# A helical minibinder against uridine kinase

The starting design is a 66-residue minibinder that rests two helices and the loop between them against uridine kinase from Microbacteriaceae.

Target sequence: MARWAAARADVIGEFADEILHNYRGGRAVVGVDGVPGAGQAAFADELASALRERGETAYRATADADDDPTAAAVRADAIEPFRAGRPPFDDQGSAILVVDGTRLHSEQLLSAFAYTIWLALPESAETGPRDLSDEQARYERQRAPRVRATSNVDNTDPEHPRRTFADSC

Starting binder: QTIRERMDELRASITNPELREEFDEFREDVYRSEGEPYLDGELIERKFRSFLRYARFYREDQRRAQ

Folding the sequences together gives this model.
Amino acid sequence: MARWAAARADVIGEFADEILHNYRGGRAVVGVDGVPGAGQAAFADELASALRERGETAYRATADADDDPTAAAVRADAIEPFRAGRPPFDDQGSAILVVDGTRLHSEQLLSAFAYTIWLALPESAETGPRDLSDEQARYERQRAPRVRATSNVDNTDPEHPRRTFADSC
Amino acid sequence: QTIRERMDELRASITNPELREEFDEFREDVYRSEGEPYLDGELIERKFRSFLRYARFYREDQRRAQ
Repeated sequence: MARWAAARADVIGEFADEILHNYRGGRAVVGVDGVPGAGQAAFADELASALRERGETAYRATADADDDPTAAAVRADAIEPFRAGRPPFDDQGSAILVVDGTRLHSEQLLSAFAYTIWLALPESAETGPRDLSDEQARYERQRAPRVRATSNVDNTDPEHPRRTFADSC
Repeated sequence: QTIRERMDELRASITNPELREEFDEFREDVYRSEGEPYLDGELIERKFRSFLRYARFYREDQRRAQ
């Protein structure tokens, strides 16, 4: 249930401000996790843009497929090189890496993130699949990303994403 | 100190009734998660701080719009 409806740019800008308040000066990794179809990639792209607008260097990566081989790949190809300032990440200074996916609270990945966002859709939403694979259902039950994420967003109306506590009703 | 006791303390620190209502939605999620190994005081504190920062920003934006 939404009590107020800020514009998408304002919501994403507030996330950027919060992240920079806590993590500017380092090389923090931020995760945009969510149910399949919740718009993680677009949200992460716009978050990276909002960070850049505020003068921060921001990079993007995606955790494809959301299984164990995919977790190893995103660590090796993005997270580790980013932290080290190695190609394709060309600097050693303050920067943020924004990663999107559907399994970022996995055992293999969660420790890499300084901050995570869980994007949700209501069960009755028609915008994405609700027939969760057995694997996705197990992930959500065992890792509880809705409760464990730093912040939660109801993204049913993507023009007015609403920050919430870990409410799944 | 128990999770429920900490939640009561945090709720009492919220003076704004609209924010208190939002906090009560979080309390419901915490209660549904009682007994889970990931639910601890650090999680509670982190989510509380993140929420209040956002809530202050949102209220400041609303004042300017009026």

The binder's F23 and F26, on helix 2, and F51, on helix 3, gather around target F165. Helix 3 also hydrogen-bonds to the target's backbone and reaches target E14 and E18, while the binder's loop lies against target A144 and R148. All structures and changes in binding described here are computed, not measured.

Each step mutates the best design so far and is compared with it.

## Helices 2 and 3

What does F23D/F57M do to the starting design? Predicted affinity decreases. F23 packs against target F165 and F57 against target E14, but the variant cannot be placed reliably. A carboxylate is probably a poor neighbor for the target's phenyl ring, although either mutation could be responsible.

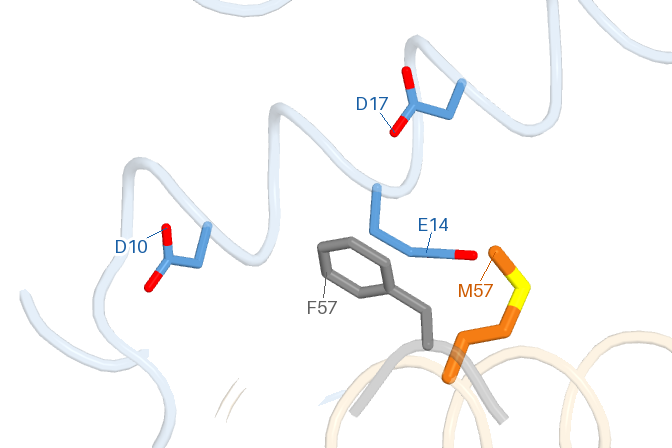
F57M overlaid on the earlier pose near target D10, E14 and D17, with the old side chain gray, the new one orange and target residues blue. Here and below, any dashes link polar atoms that lie close in one sampled model; a bond that most other predictions lack is treated as absent in the text.

How does D29R/F57Y fare? It ranks worse. D29 only grazes target A166 and D167, and tyrosine merely adds a hydroxyl to the ring lying on target E14. The new binding mode is uncertain, and the old contacts offer no clear explanation.

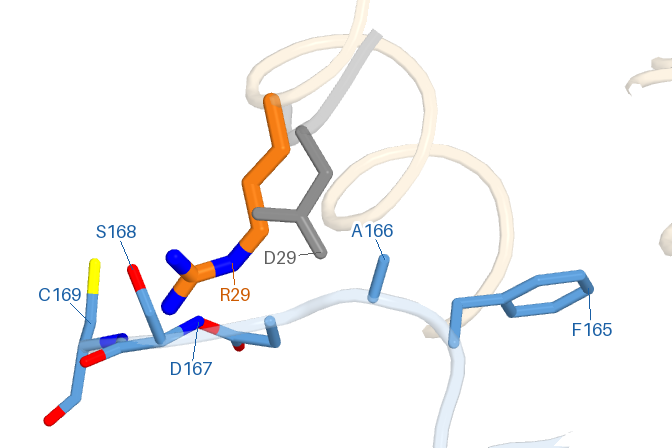
D29R overlaid on the earlier pose near target F165, A166 and D167.

What follows from E21Q/Y54L? The variant is predicted to bind more weakly, with no dependable pose. E21 has no stable partner on the target, whereas Y54 packs against target R163. Suspicion falls on leucine, which lacks the flat face that an aromatic ring offers an arginine.

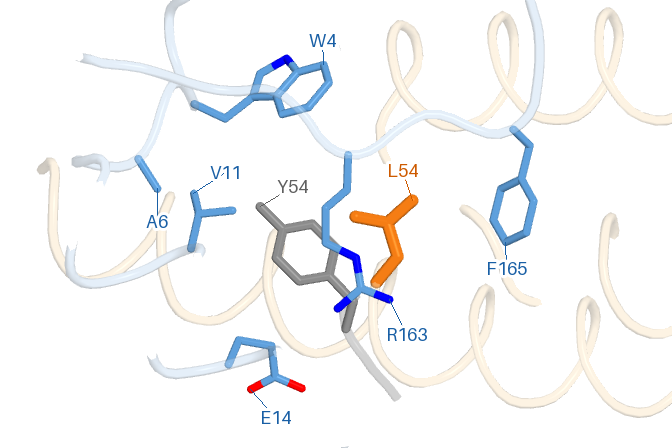
Y54L with target W4, E14, R163 and F165.

## The loop and the start of helix 3

What happens with Y38K/I44L? Predicted affinity increases, and this becomes the best design so far. In the loop, K38 keeps the tyrosine's contact with target A144 and trades packing on target R148 for a hydrogen bond from its own backbone. Binder L39 now packs against target V147. Position 44 has no lasting target contact before or after, so a better-seated loop is a plausible cause, though leucine could help indirectly.

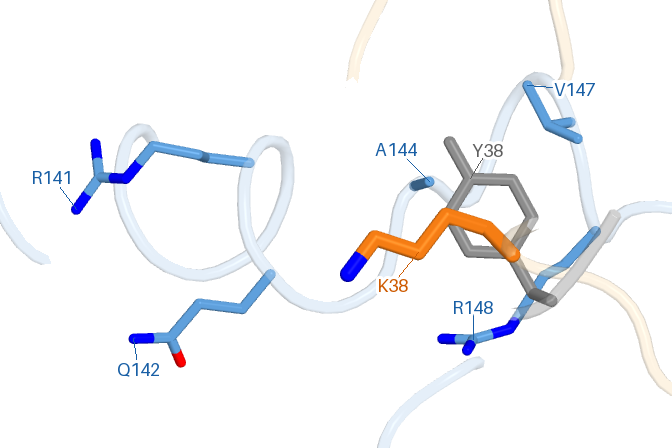
Y38K with target A144, V147 and R148.

With those mutations kept, what does L43F/R53K do? It ranks far worse and yields no trustworthy pose. L43 packs against target R148, where a bulkier ring may not fit. R53 forms a salt bridge with target E14 and packs on target E18, and lysine keeps its charge but loses its flat guanidinium group. The two effects cannot be separated.

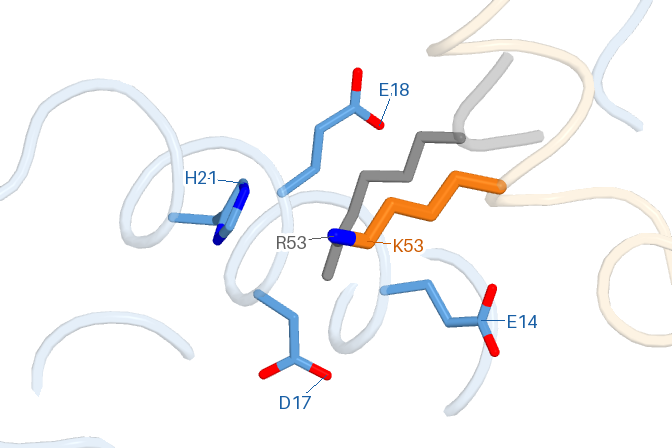
R53K with target E14, D17, E18 and H21.

How does K47R/Y58R compare? Predicted affinity decreases sharply, and the binder's position becomes uncertain. K47 hydrogen-bonds to the backbone of target V147 and A149 and to target N152, while packing on target V147 and F165. Its compact ammonium group may suit that cluster of acceptors better than arginine's broad tip. Y58R also removes a ring that packs against target W4.

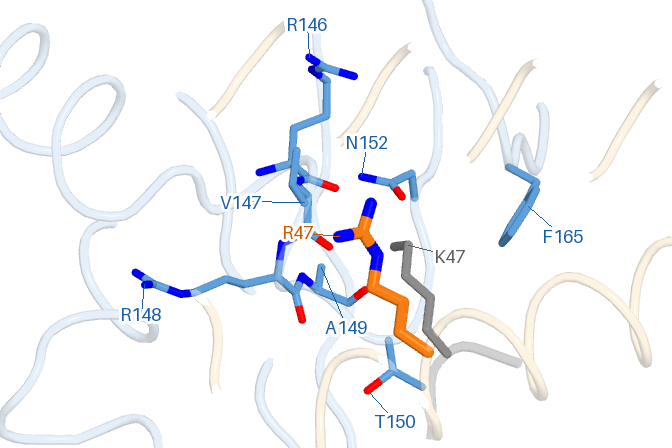
K47R overlaid on the earlier pose near target V147, A149, N152 and F165.

## The middle of helix 3

What is the effect of E34Y/Y54E? The design is predicted to bind much more weakly, and no pose is convincing. E34, in the loop, only brushes target R141, so Y54 is the likelier source. Glutamate might seem a natural partner for target R163, but it cannot reproduce the ring's packing.

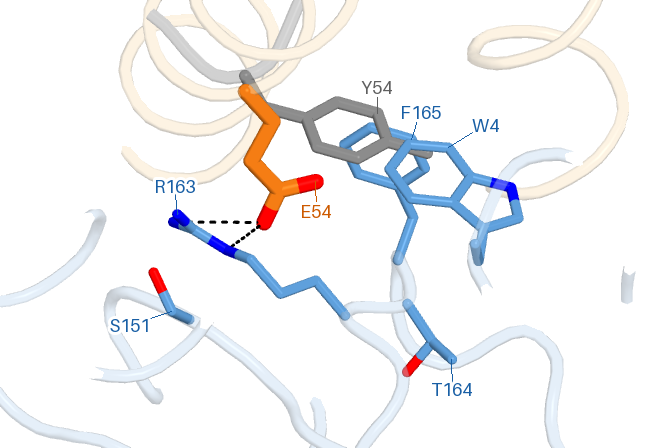
Y54E with target S151, R163 and F165.

What about Y54E/Q62E? This too ranks far worse, without a settled pose. Q62 makes no consistent target contact here. The shared Y54E strengthens the inference that an opposite charge is no substitute for tyrosine against target R163.

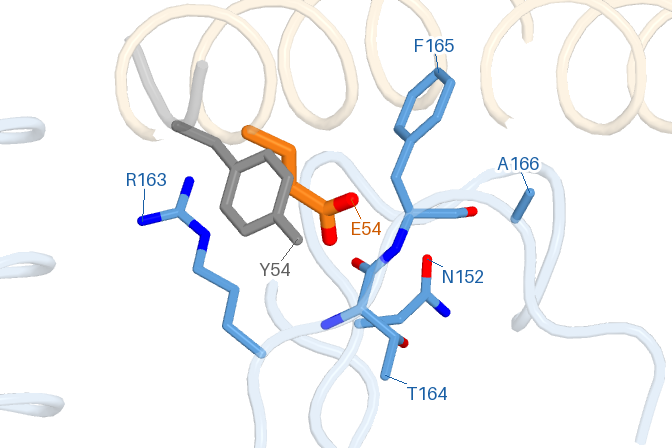
Y54E overlaid on the earlier pose near target R163, T164 and F165.

Where does F23V/R46A lead? Predicted affinity decreases steeply, leaving the arrangement in doubt. F23 packs on target F165, while R46 hydrogen-bonds to the backbone of target F113 and packs on target A114. Both replacements are smaller and alanine has no side-chain donor, so contacts may be lost in both places.

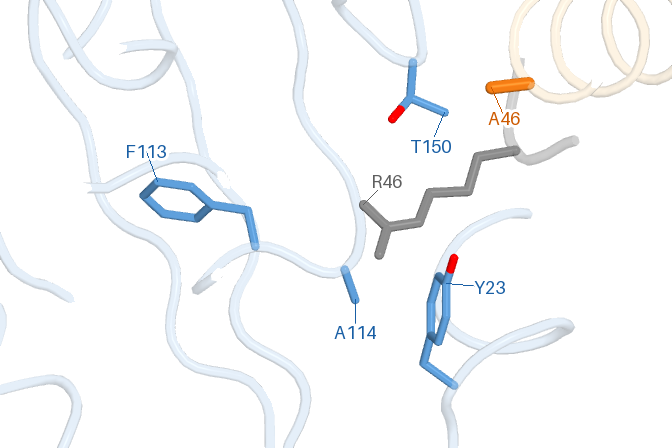
R46A with target Y23, F113, A114 and T150.

How does R46F/Y54W turn out? It ranks much worse and cannot be positioned with confidence. Phenylalanine cannot make R46's hydrogen bond to the backbone of target F113. Tryptophan keeps an aromatic face for target R163 but may be too large, and either change could account for the loss.

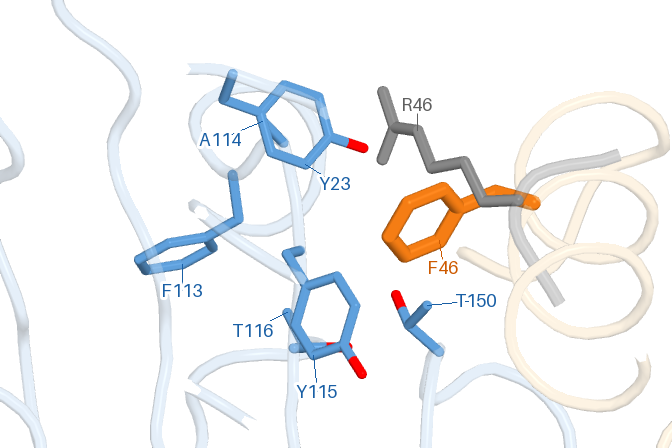
R46F overlaid on the earlier pose near target F113, A114 and T150.

What does S50N/Y54D bring? Binding is predicted to be far weaker, again with an unreliable pose. S50 hydrogen-bonds to target E18, S151 and R163, a close network that may have no room for asparagine's amide. Aspartate also removes the ring at 54, so serine's own importance remains an inference.

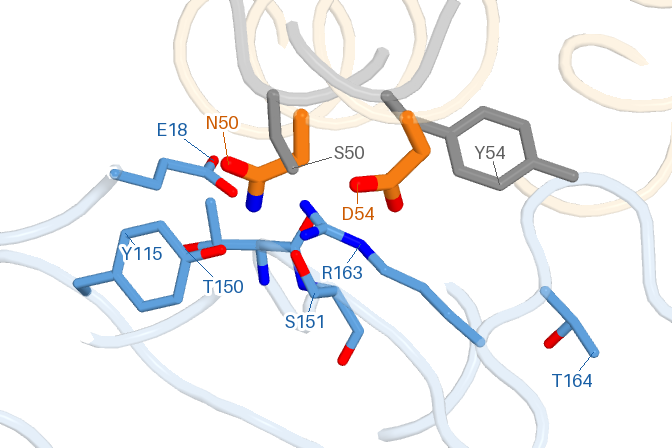
S50N/Y54D overlaid on the earlier pose near target E18, S151 and R163.

## The end of helix 3 and the face of helix 2

What results from R53F/D61R? Predicted affinity increases greatly, and both mutations are carried forward. F53 gives up the salt bridge with target E14 but packs against target E18 and H21. Two turns along, D61 only skims target W4, whereas R61 packs on target A6 and E14 and takes over the salt bridge. The pair appears to divide the work, with a ring covering the target's helix and an arginine meeting its acidic side chain.

The pose also shifts. Binder S50 gains a hydrogen bond to target Y115, and binder K47 packs on target T150 while losing target N152 and F165. Binder F23 leaves target F165 as well. Neither mutation can be credited alone.

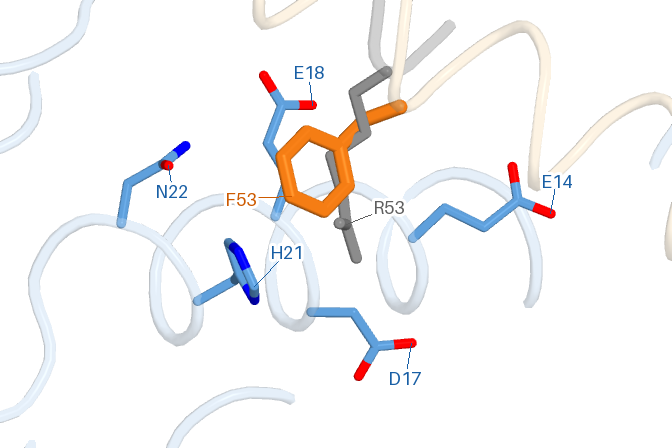
R53F with target E14, E18 and H21.

What does E22N/D29S do on this background? It ranks far better and becomes the best design so far. N22 packs on target F165, which E22 only grazes. S29 gives up D29's salt bridge with target R146 and lightly touches target F165 and D167. Binder E25 now packs on target F165 and binder K38 forms a salt bridge with target D167, while binder E18 loses contact with target M1. Removing two negative charges may let helix 2 settle beside the target's phenyl ring and nearby aspartate.

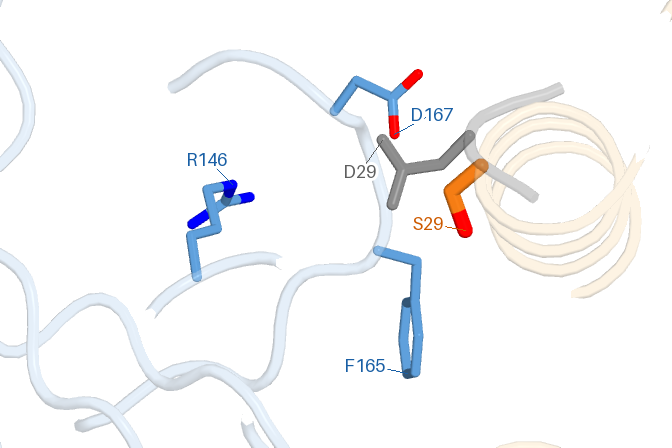
D29S with target R146, F165 and D167.

How does F26L/F57V compare? Predicted affinity is essentially unchanged, and the mutations are not kept. L26 still packs on target F165, and V57 keeps target E14 but loses target D17. Binder L39 gains packing on target V147 and R148, and binder S29 on target D167, while binder R61 loses target A6. Gains and losses may offset each other, and neither ring seems essential in this design.

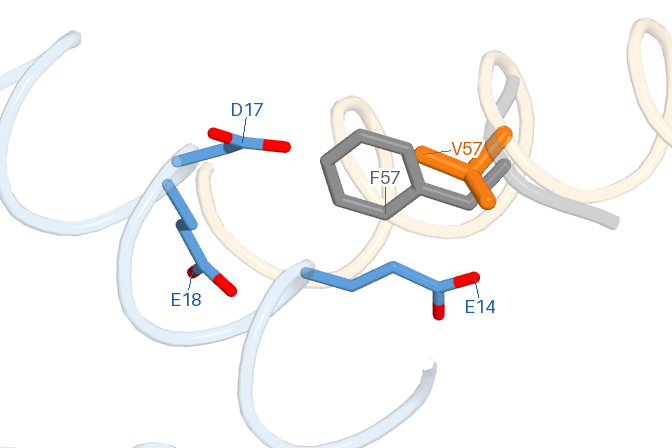
F57V with target E14, D17 and E18.

What happens with F26I/K47I? The variant is predicted to bind far more weakly, and its pose is unresolved. Isoleucine cannot supply K47's hydrogen bonds to the backbone of target V147 and A149. Since leucine is tolerated at 26, against target F165, K47I is the stronger suspect, although isoleucine's branching near the backbone could matter at 26 too.

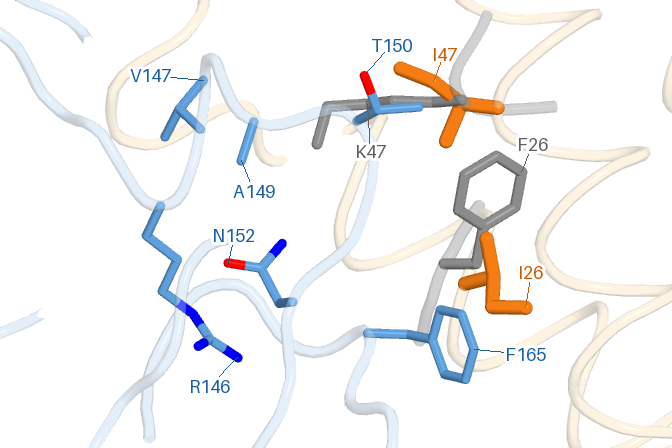
F26I/K47I overlaid on the earlier pose near target V147, A149, T150 and F165.

And what of N22F/S29E? It ranks worse. F22 packs on target F165, as N22 does. E29 restores a salt bridge with target R146, but binder K38 loses its bridge with target D167. An acid at 29 may disturb that pairing, though the ring at 22 could also contribute.

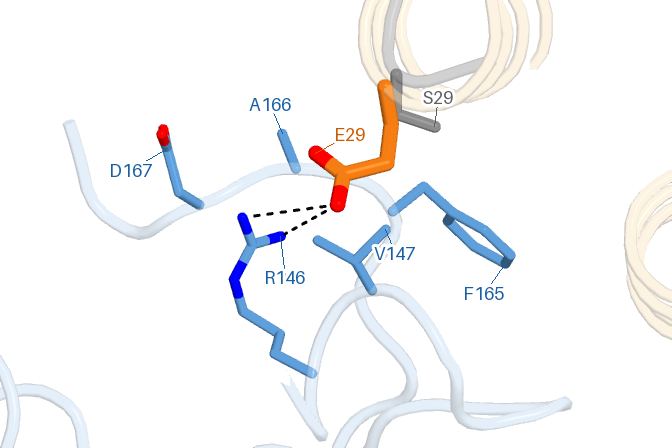
S29E with target R146, F165 and D167.

## The whole interface

The best design overall carries E22N/D29S/Y38K/I44L/R53F/D61R. It ranks far better than the start, and its interface is predicted with confidence.

Final binder: QTIRERMDELRASITNPELRENFDEFRESVYRSEGEPKLDGELLERKFRSFLFYARFYRERQRRAQ

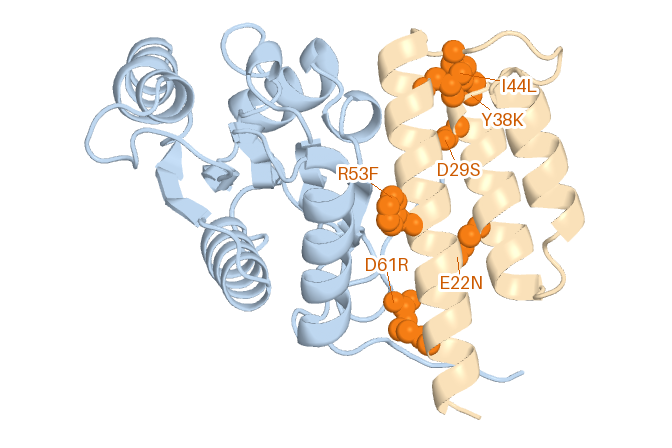
The final complex, with the target pale blue, the binder pale orange and side chains that differ from the start as orange spheres.

The predictions favor a binder anchored by helix 3, though paired mutations leave each position's role inferred. They favor lysine at 47 for the backbone of target V147 and A149, a small serine at 50 for target E18, Y115, S151 and R163, and tyrosine at 54 against target R163 and F165. L43, R46 and Y58 supply packing on target R148, T150 and W4, respectively.

Around target F165, the favored binder offers hydrophobic side chains at 26 and 51, with small neutral residues at 22 and 29, and lysine at 38 pairs with target D167. Along the target helix bearing E14, E18 and H21, the predictions favor a ring at binder position 53 together with arginine at 61, while 57 accepts phenylalanine or valine.

They argue against replacing the binder's R46, K47, S50 or Y54, even with similar side chains, and against a charge at 29. A possible salt bridge is not enough reason to add an acid, particularly in place of the ring at 54.